A minibinder against a Kriegella response regulator receiver domain

The binder covers an exposed strand edge and the neighbouring helix face of its target, a response regulator receiver domain-containing protein from Kriegella. The first strand of the 69-residue binder pairs with that edge, backbone to backbone, while its helices lie against the largely nonpolar side of the target helix.

Target sequence: MKSVVYIIDDNMVSEFATKMVLQQSSIACDIFSFDNAEIGLENFVDSIKKGKNIPDVILLDLNMPGMDGWDFLAQLKTIAYPKNKIAIYVLSTFTSAKTREKARSHELVAGLFERPLSKINAESILSEKTD

Starting binder sequence: MARRKTGEYRISWPPEGMTKAERKAKIVREFREFAEEHPEEVAEEYGLDVEEVRREAPNDAWVWRLIQQ

All structures and binding effects described here are computed, not measured. Each design makes one or two swaps in the parent, meaning the best binder up to that point, and is compared with it.

1. The swap is I67Y, and the predicted hold on the target is looser. In the binder's fourth helix, Ile67 makes a backbone hydrogen bond to target Gln24. Tyr67 rests against target Met20 and Gln24 but lacks that bond. New contacts elsewhere, including a salt bridge from binder Glu30 to target Lys19, apparently do not compensate.

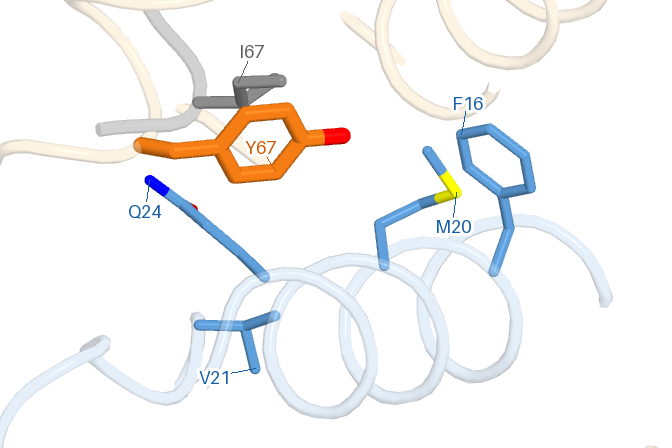
I67Y beside target Phe16, Met20, Val21 and Gln24, with the old side chain gray, the new one orange and target residues blue. Dashes in these pictures mark polar contacts in a single prediction; the text counts only contacts that most of the models share.

2. If the binder takes on W13N, its engagement is expected to be severely impaired. Trp13, in the first strand, lies against target Gln23, hydrogen-bonds to that residue's backbone and pairs main chains with target Cys29. With asparagine, the binder cannot be placed reliably on the target, which suggests that the large indole ring anchors this end of the strand.

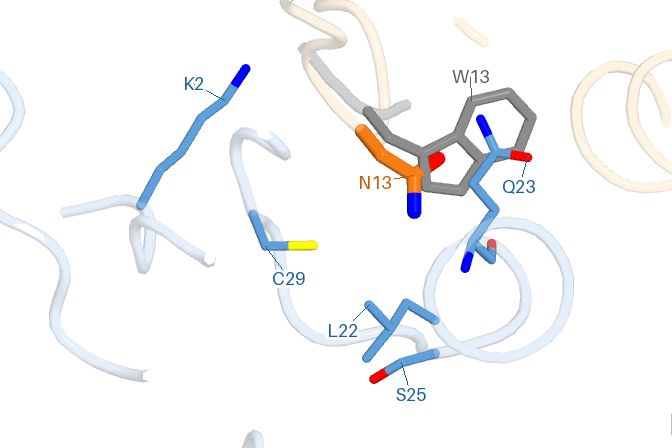
W13N with target Lys2, Leu22, Gln23, Ser25 and Cys29.

3. The S12W variant's modelled grip is looser than the parent's. Ser12, on the same strand, hydrogen-bonds to target Lys2 and Asp30. Tryptophan merely leans on both, and the backbone bond from binder Pro14 to target Lys2 also disappears. A small hydroxyl seems to suit this charged pair better than a bulky ring.

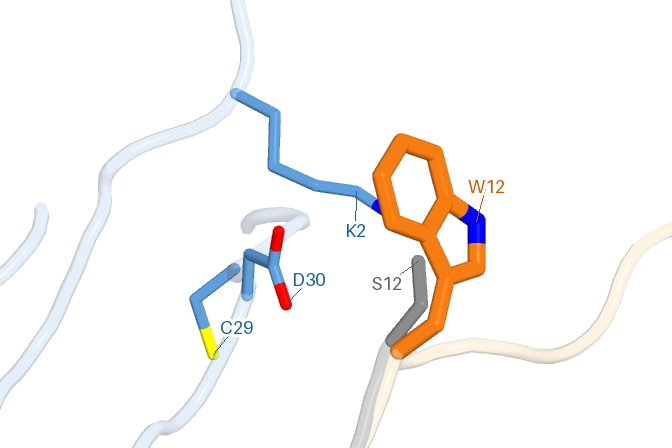
S12W with target Lys2, Cys29 and Asp30.

4. With I27L, the predicted hold is tighter. Ile27, in the binder's first helix, contacts target Gln23 and Gln24, and leucine keeps both while also reaching Met20. Branching farther from the backbone may fit the methionine better. Binder Arg3 gains contact with target Met12, while binder Tyr46 leaves target Pro116. This design becomes the parent.

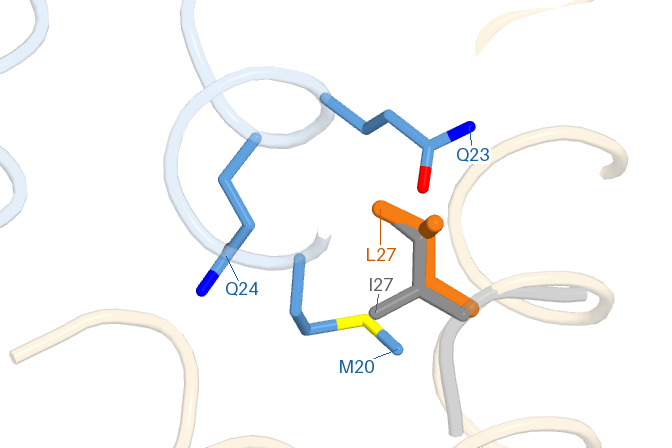
I27L with target Met20, Gln23 and Gln24.

5. If the binder adopts E8Q, its engagement is predicted to be enhanced. At this strand position, both glutamate and glutamine sit against target Phe34 and hydrogen-bond to target Asn43, so direct contacts do not explain the gain. Binder Tyr9 picks up contact with target Lys19, and shedding a negative charge near an acidic stretch of the target may help. The swap is carried forward.

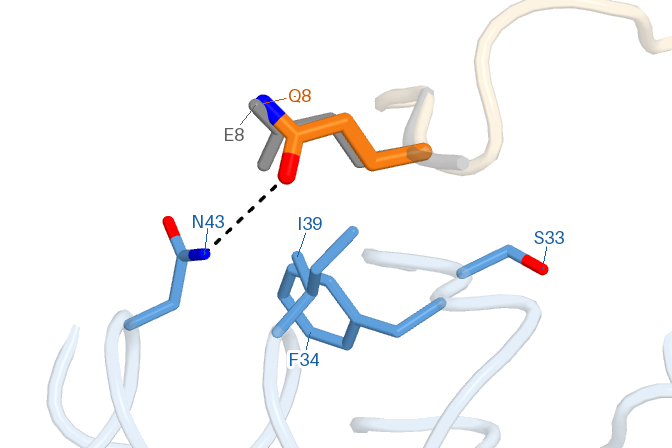
E8Q with target Ser33, Phe34, Ile39 and Asn43.

6. The variant with P14W and Q69Y has a far looser computed grip. In the parent, loop residue Pro14 touches target Ala28 and accepts a backbone hydrogen bond from target Lys2, while the terminal Gln69 makes a main-chain bond with target Lys119. No dependable binding arrangement emerges after the swaps, and this design cannot separate their effects.

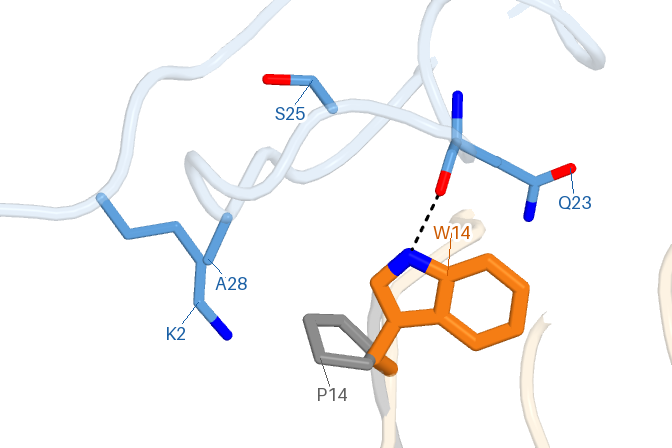
P14W with target Lys2, Gln23, Ser25 and Ala28.

7. The swaps are R4F and R10I, and the predicted hold is looser. Binder Arg4, in the opening loop, forms a salt bridge with target Glu15, and strand residue Arg10 forms another with target Asp30. Phe4 finds no lasting contact, and Ile10 retains only the packing against target Phe32. Losing either charge pair, or both, could explain the decline.

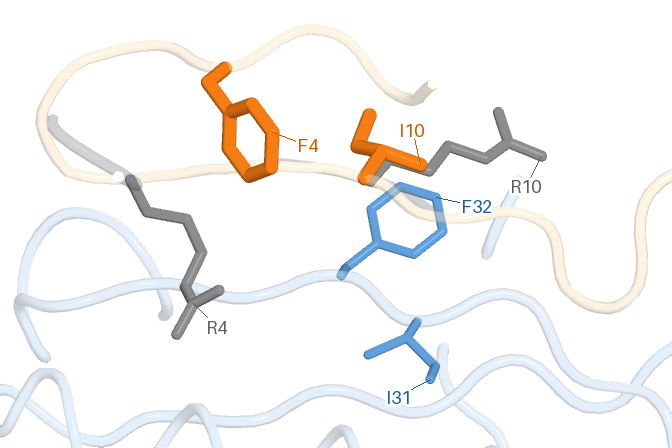
R4F and R10I with target Ile31 and Phe32, the old binder superimposed on the new pose.

8. If the binder takes on T6P and R23Q, its engagement is expected to be enhanced. Neither Thr6 in the loop nor Arg23 in the first helix holds the target steadily. Pro6 only grazes target Asp35, and binder Gln23 stays uninvolved. Binder Lys5, however, now hydrogen-bonds to the backbone of target Asp9 and lies against target Glu15 and Asp35. Proline may steady the loop, although neither swap is tested alone. Both are kept, despite lost contacts from binder Glu30 and Trp64 to target Lys19 and Gln24, respectively.

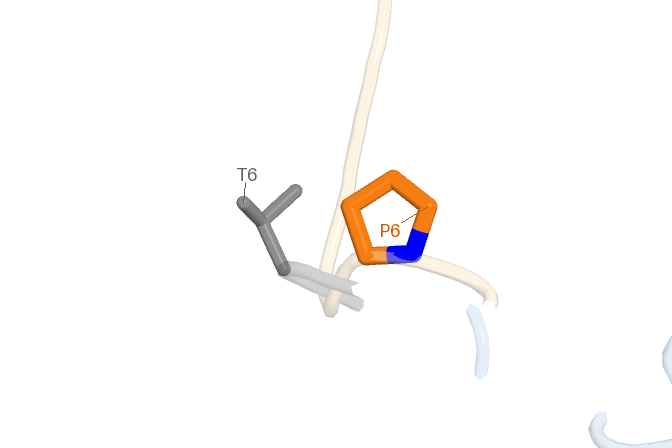
T6P, with no target residue near enough to draw.

9. The Q69Y variant's modelled grip is looser than before. The main-chain bond between the binder's last residue and target Lys119 gives way to glancing contact with target Ser118 and Lys119. The loss is milder than in design 6, which suggests that P14W contributed there, although the parents differ.

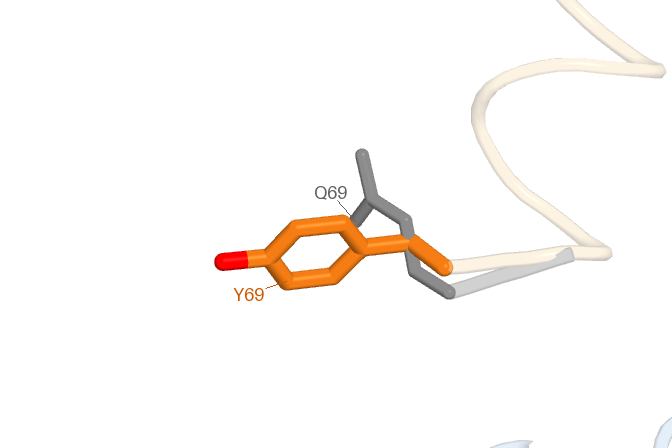
Q69Y, with no target residue within drawing range.

10. With W13V and F34L, the predicted hold is far looser. Val13 keeps none of the strand tryptophan's contacts, and Leu34, in the first helix, meets target Met12 and Phe16 but no longer Val13. The binder shifts on the target, and its Lys5 loses target Asp9, Met12 and Glu15. Design 2 makes the missing tryptophan a likely cause, though F34L may contribute.

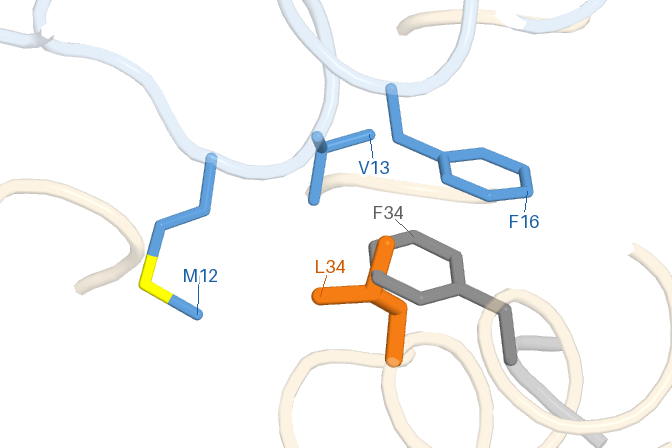
F34L with target Met12, Val13 and Phe16.

11. If the binder adopts F34L and H38F, its engagement is predicted to be roughly preserved. Leu34 keeps target Val13 and Phe16 but gives up Met12. In the following loop, Phe38 covers target Met12 and Val13, where histidine reached only Met12, so the new ring may offset the smaller leucine. The opening loop also trades Lys5 contacts for others through Arg4 and Pro6. The parent is unchanged.

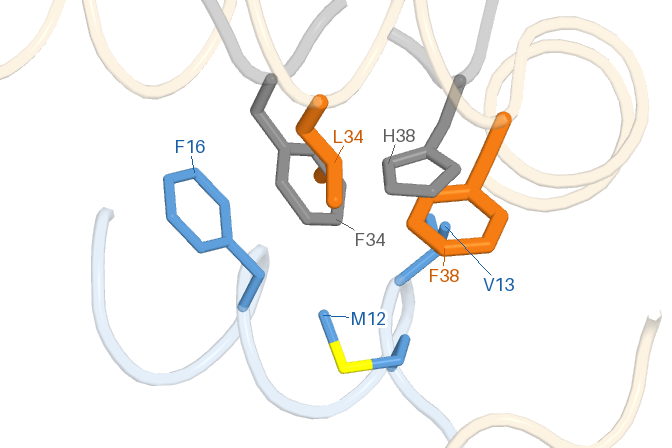
F34L and H38F with target Met12, Val13 and Phe16.

12. The variant with L27Q and W62F has a looser computed grip. Leu27 lies against target Met20, Gln23 and Gln24, whereas Gln27 packs only against Gln23 and hydrogen-bonds to the Met20 backbone. Binder Ile67 also loses target Met20. Position 62, in the fourth helix, has no stable target contact in either form, so reduced nonpolar cover of the methionine is the likelier explanation.

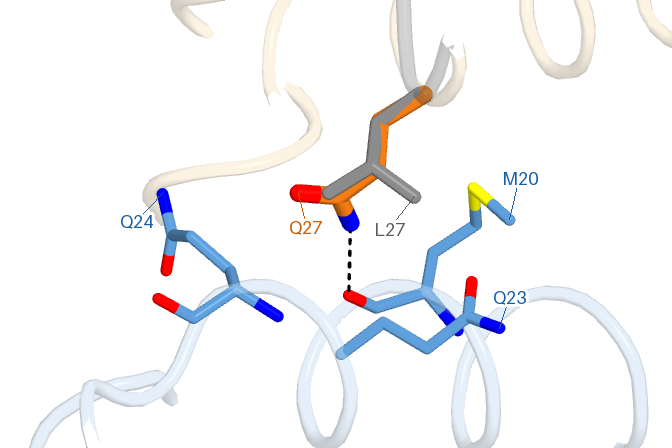
L27Q with target Met20, Gln23 and Gln24.

13. The swaps are K5G and V42A, and the predicted hold is much looser. Glycine forfeits the loop lysine's bond to target Asp9 and its packing against target Met12, Glu15 and Asp35. In the second helix, Ala42 loses valine's faint contact with target Val13. The bond from binder Gln8 to target Asn43 goes too, so several losses probably add up.

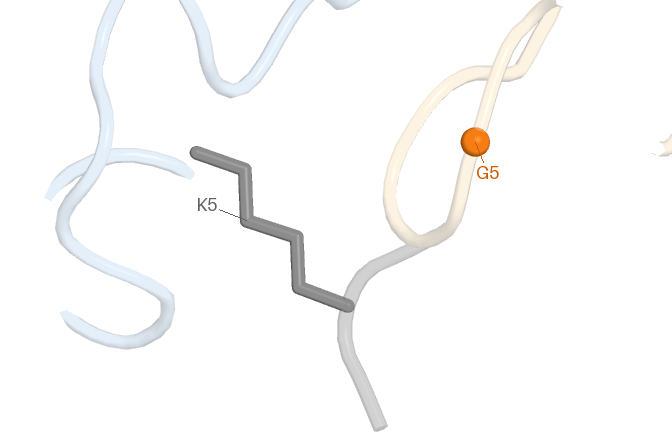
K5G, with the old binder superimposed on the new pose and no target residue near enough to draw.

14. If the binder takes on K5G and Q8E, its engagement is expected to be impaired. Of the lysine's contacts, Gly5 retains only a brush with target Asp35. Glu8 keeps target Phe34 and Asn43 but loses Ile39, and it reverses the swap favored in design 5. Both changes make the binder more negative beside an acidic surface, which may explain the cost.

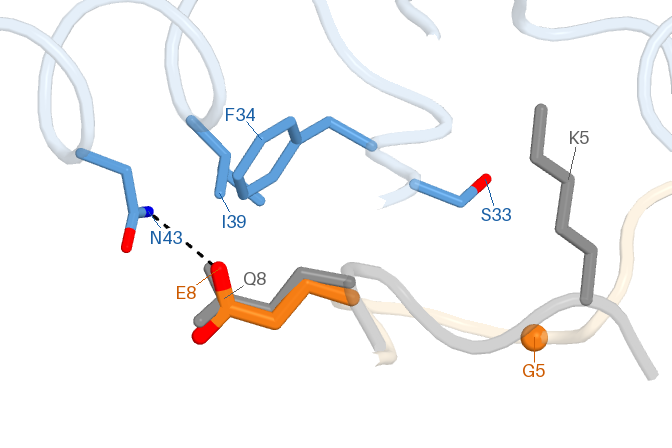
K5G and Q8E with target Ser33, Phe34, Ile39 and Asn43, the old binder superimposed on the new pose.

15. The variant with M1P and V42I has a tighter modelled grip. The binder's first residue makes no lasting contact either way, but Ile42 settles against target Val13, which valine scarcely reached. Binder Tyr46 and Trp64 regain target Pro116 and Gln24, respectively. Isoleucine's extra carbon plausibly fills a gap, though its effect is not isolated. Both swaps enter the parent.

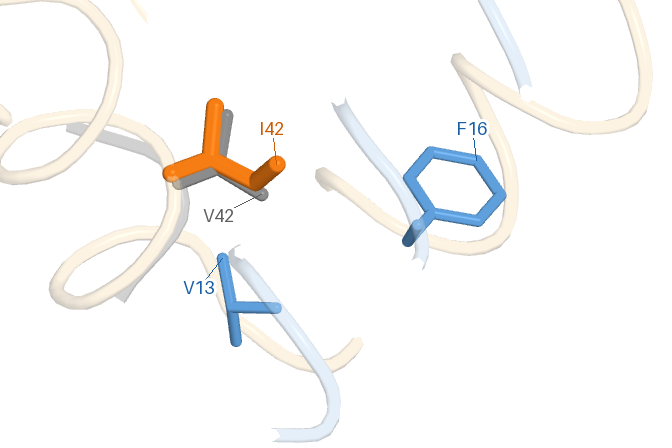
V42I with target Val13 and Phe16.

16. With K5E and P6Q, the predicted hold is about the same. Glu5 loses all the lysine's contacts, and Gln6 skims target Ile39 instead of Asp35. Binder Arg4 now hydrogen-bonds to target Ser33 and the Asp9 backbone and lies against target Glu15, so a neighbouring positive side chain appears to stand in for the lysine. Neither swap is kept.

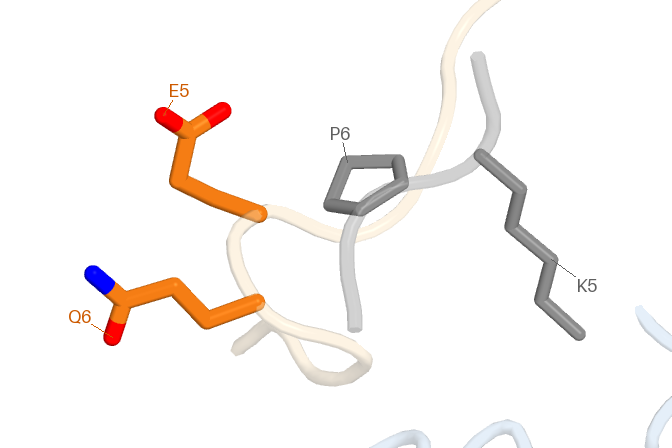
K5E and P6Q, with the old binder superimposed on the new pose and no target residue within drawing range.

17. If the binder adopts Y9A and E45R, its engagement is predicted to be severely impaired. Strand residue Tyr9 pairs backbones with target Ser33, hydrogen-bonds to target Glu15 and packs against both and Lys19. Glu45, in the second helix, rests on target Val13, Ser14 and Ala17. The variant yields no trustworthy complex, and the missing ring, the longer and oppositely charged arginine, or both could be responsible.

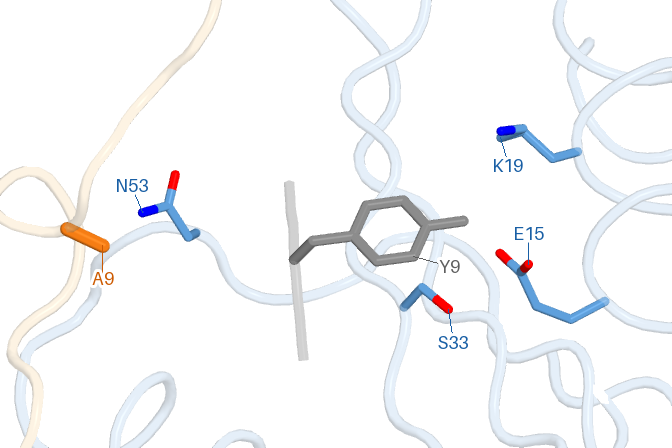
Y9A with target Glu15, Lys19, Ser33 and Asn53, the variant superimposed on the earlier design's pose.

18. The L27E variant's computed grip is far looser than the parent's. Glu27 still meets target Met20 and Gln23 and exchanges packing against Gln24 for a hydrogen bond. Placing a charge against the methionine is probably costly. Binder Lys5 also loses target Asp9, Glu15 and Asp35, and a restored salt bridge from binder Glu30 to target Lys19 does not make up the difference.

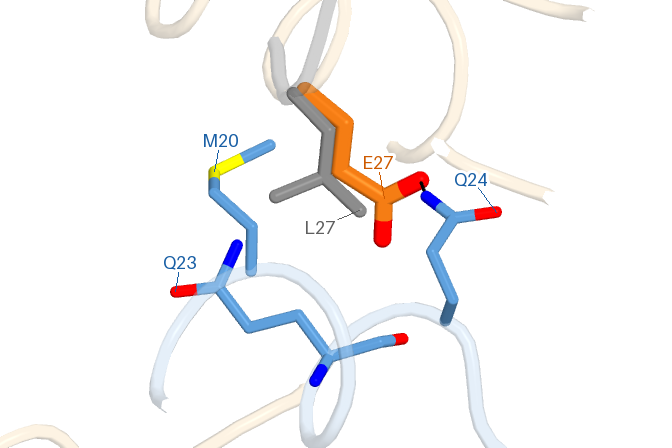
L27E with target Met20, Gln23 and Gln24.

19. The swaps are F34I and E41Q, and the predicted hold is looser. Binder Phe34 spans target Met12, Val13 and Phe16, while isoleucine reaches only Phe16. In the second helix, Gln41 touches target Val13 as glutamate did. Thinner cover of this nonpolar patch is a plausible cause, alongside lost contacts from binder Lys5 to target Asp9, Met12 and Glu15.

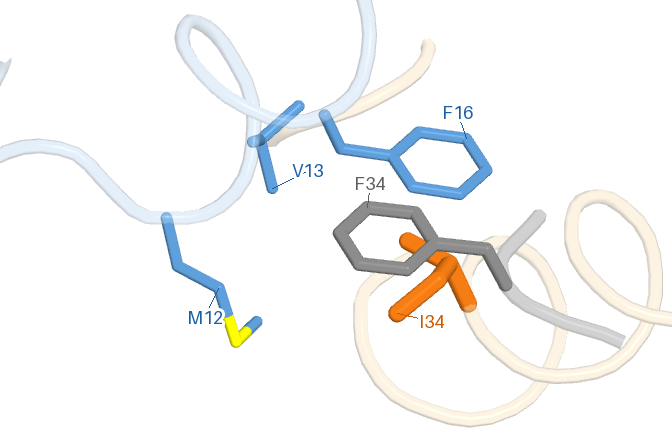
F34I with target Met12, Val13 and Phe16.

Design 15 is the best overall, carrying M1P, T6P, E8Q, R23Q, I27L and V42I. It is predicted to bind far better than the starting binder, and its interface is modelled with confidence.

Final binder sequence: PARRKPGQYRISWPPEGMTKAEQKAKLVREFREFAEEHPEEIAEEYGLDVEEVRREAPNDAWVWRLIQQ

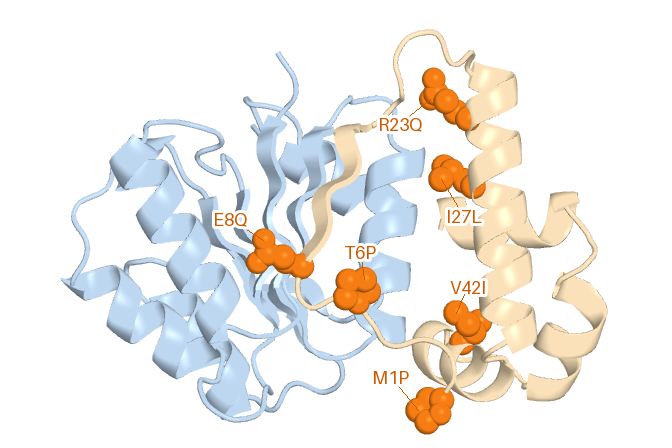
The whole final complex, with the target pale blue, the binder pale orange and side chains that differ from the start as orange spheres.

The predictions favor a binder whose Tyr9, Ile11 and Trp13 pair with the backbone of target Ser33, Ile31 and Cys29. Along this strand they favor tryptophan at 13, a small hydrogen-bonding serine at 12 and glutamine over glutamate at 8. Binder Tyr9 and Arg10 also look worth keeping, though each is changed only alongside another residue.

Against the target helix, the predictions favor well-fitted nonpolar side chains: leucine at binder position 27 for target Met20, phenylalanine at 34 for target Met12, Val13 and Phe16, and probably isoleucine at 42 for target Val13. Binder Phe31 covers the same face but is untested, and leucine at 34 is tolerated when paired with phenylalanine at 38. The binder's opening loop appears to need a positive side chain, Lys5 or Arg4, near target Asp9 and Glu15.

The predictions disfavor small residues at binder position 13, tryptophan at 12, tyrosine at 67 or 69, and polar or especially acidic side chains at 27. On this surface, added bulk fares poorly where it costs a hydrogen bond, and a new hydrogen bond does not appear to repay lost nonpolar packing.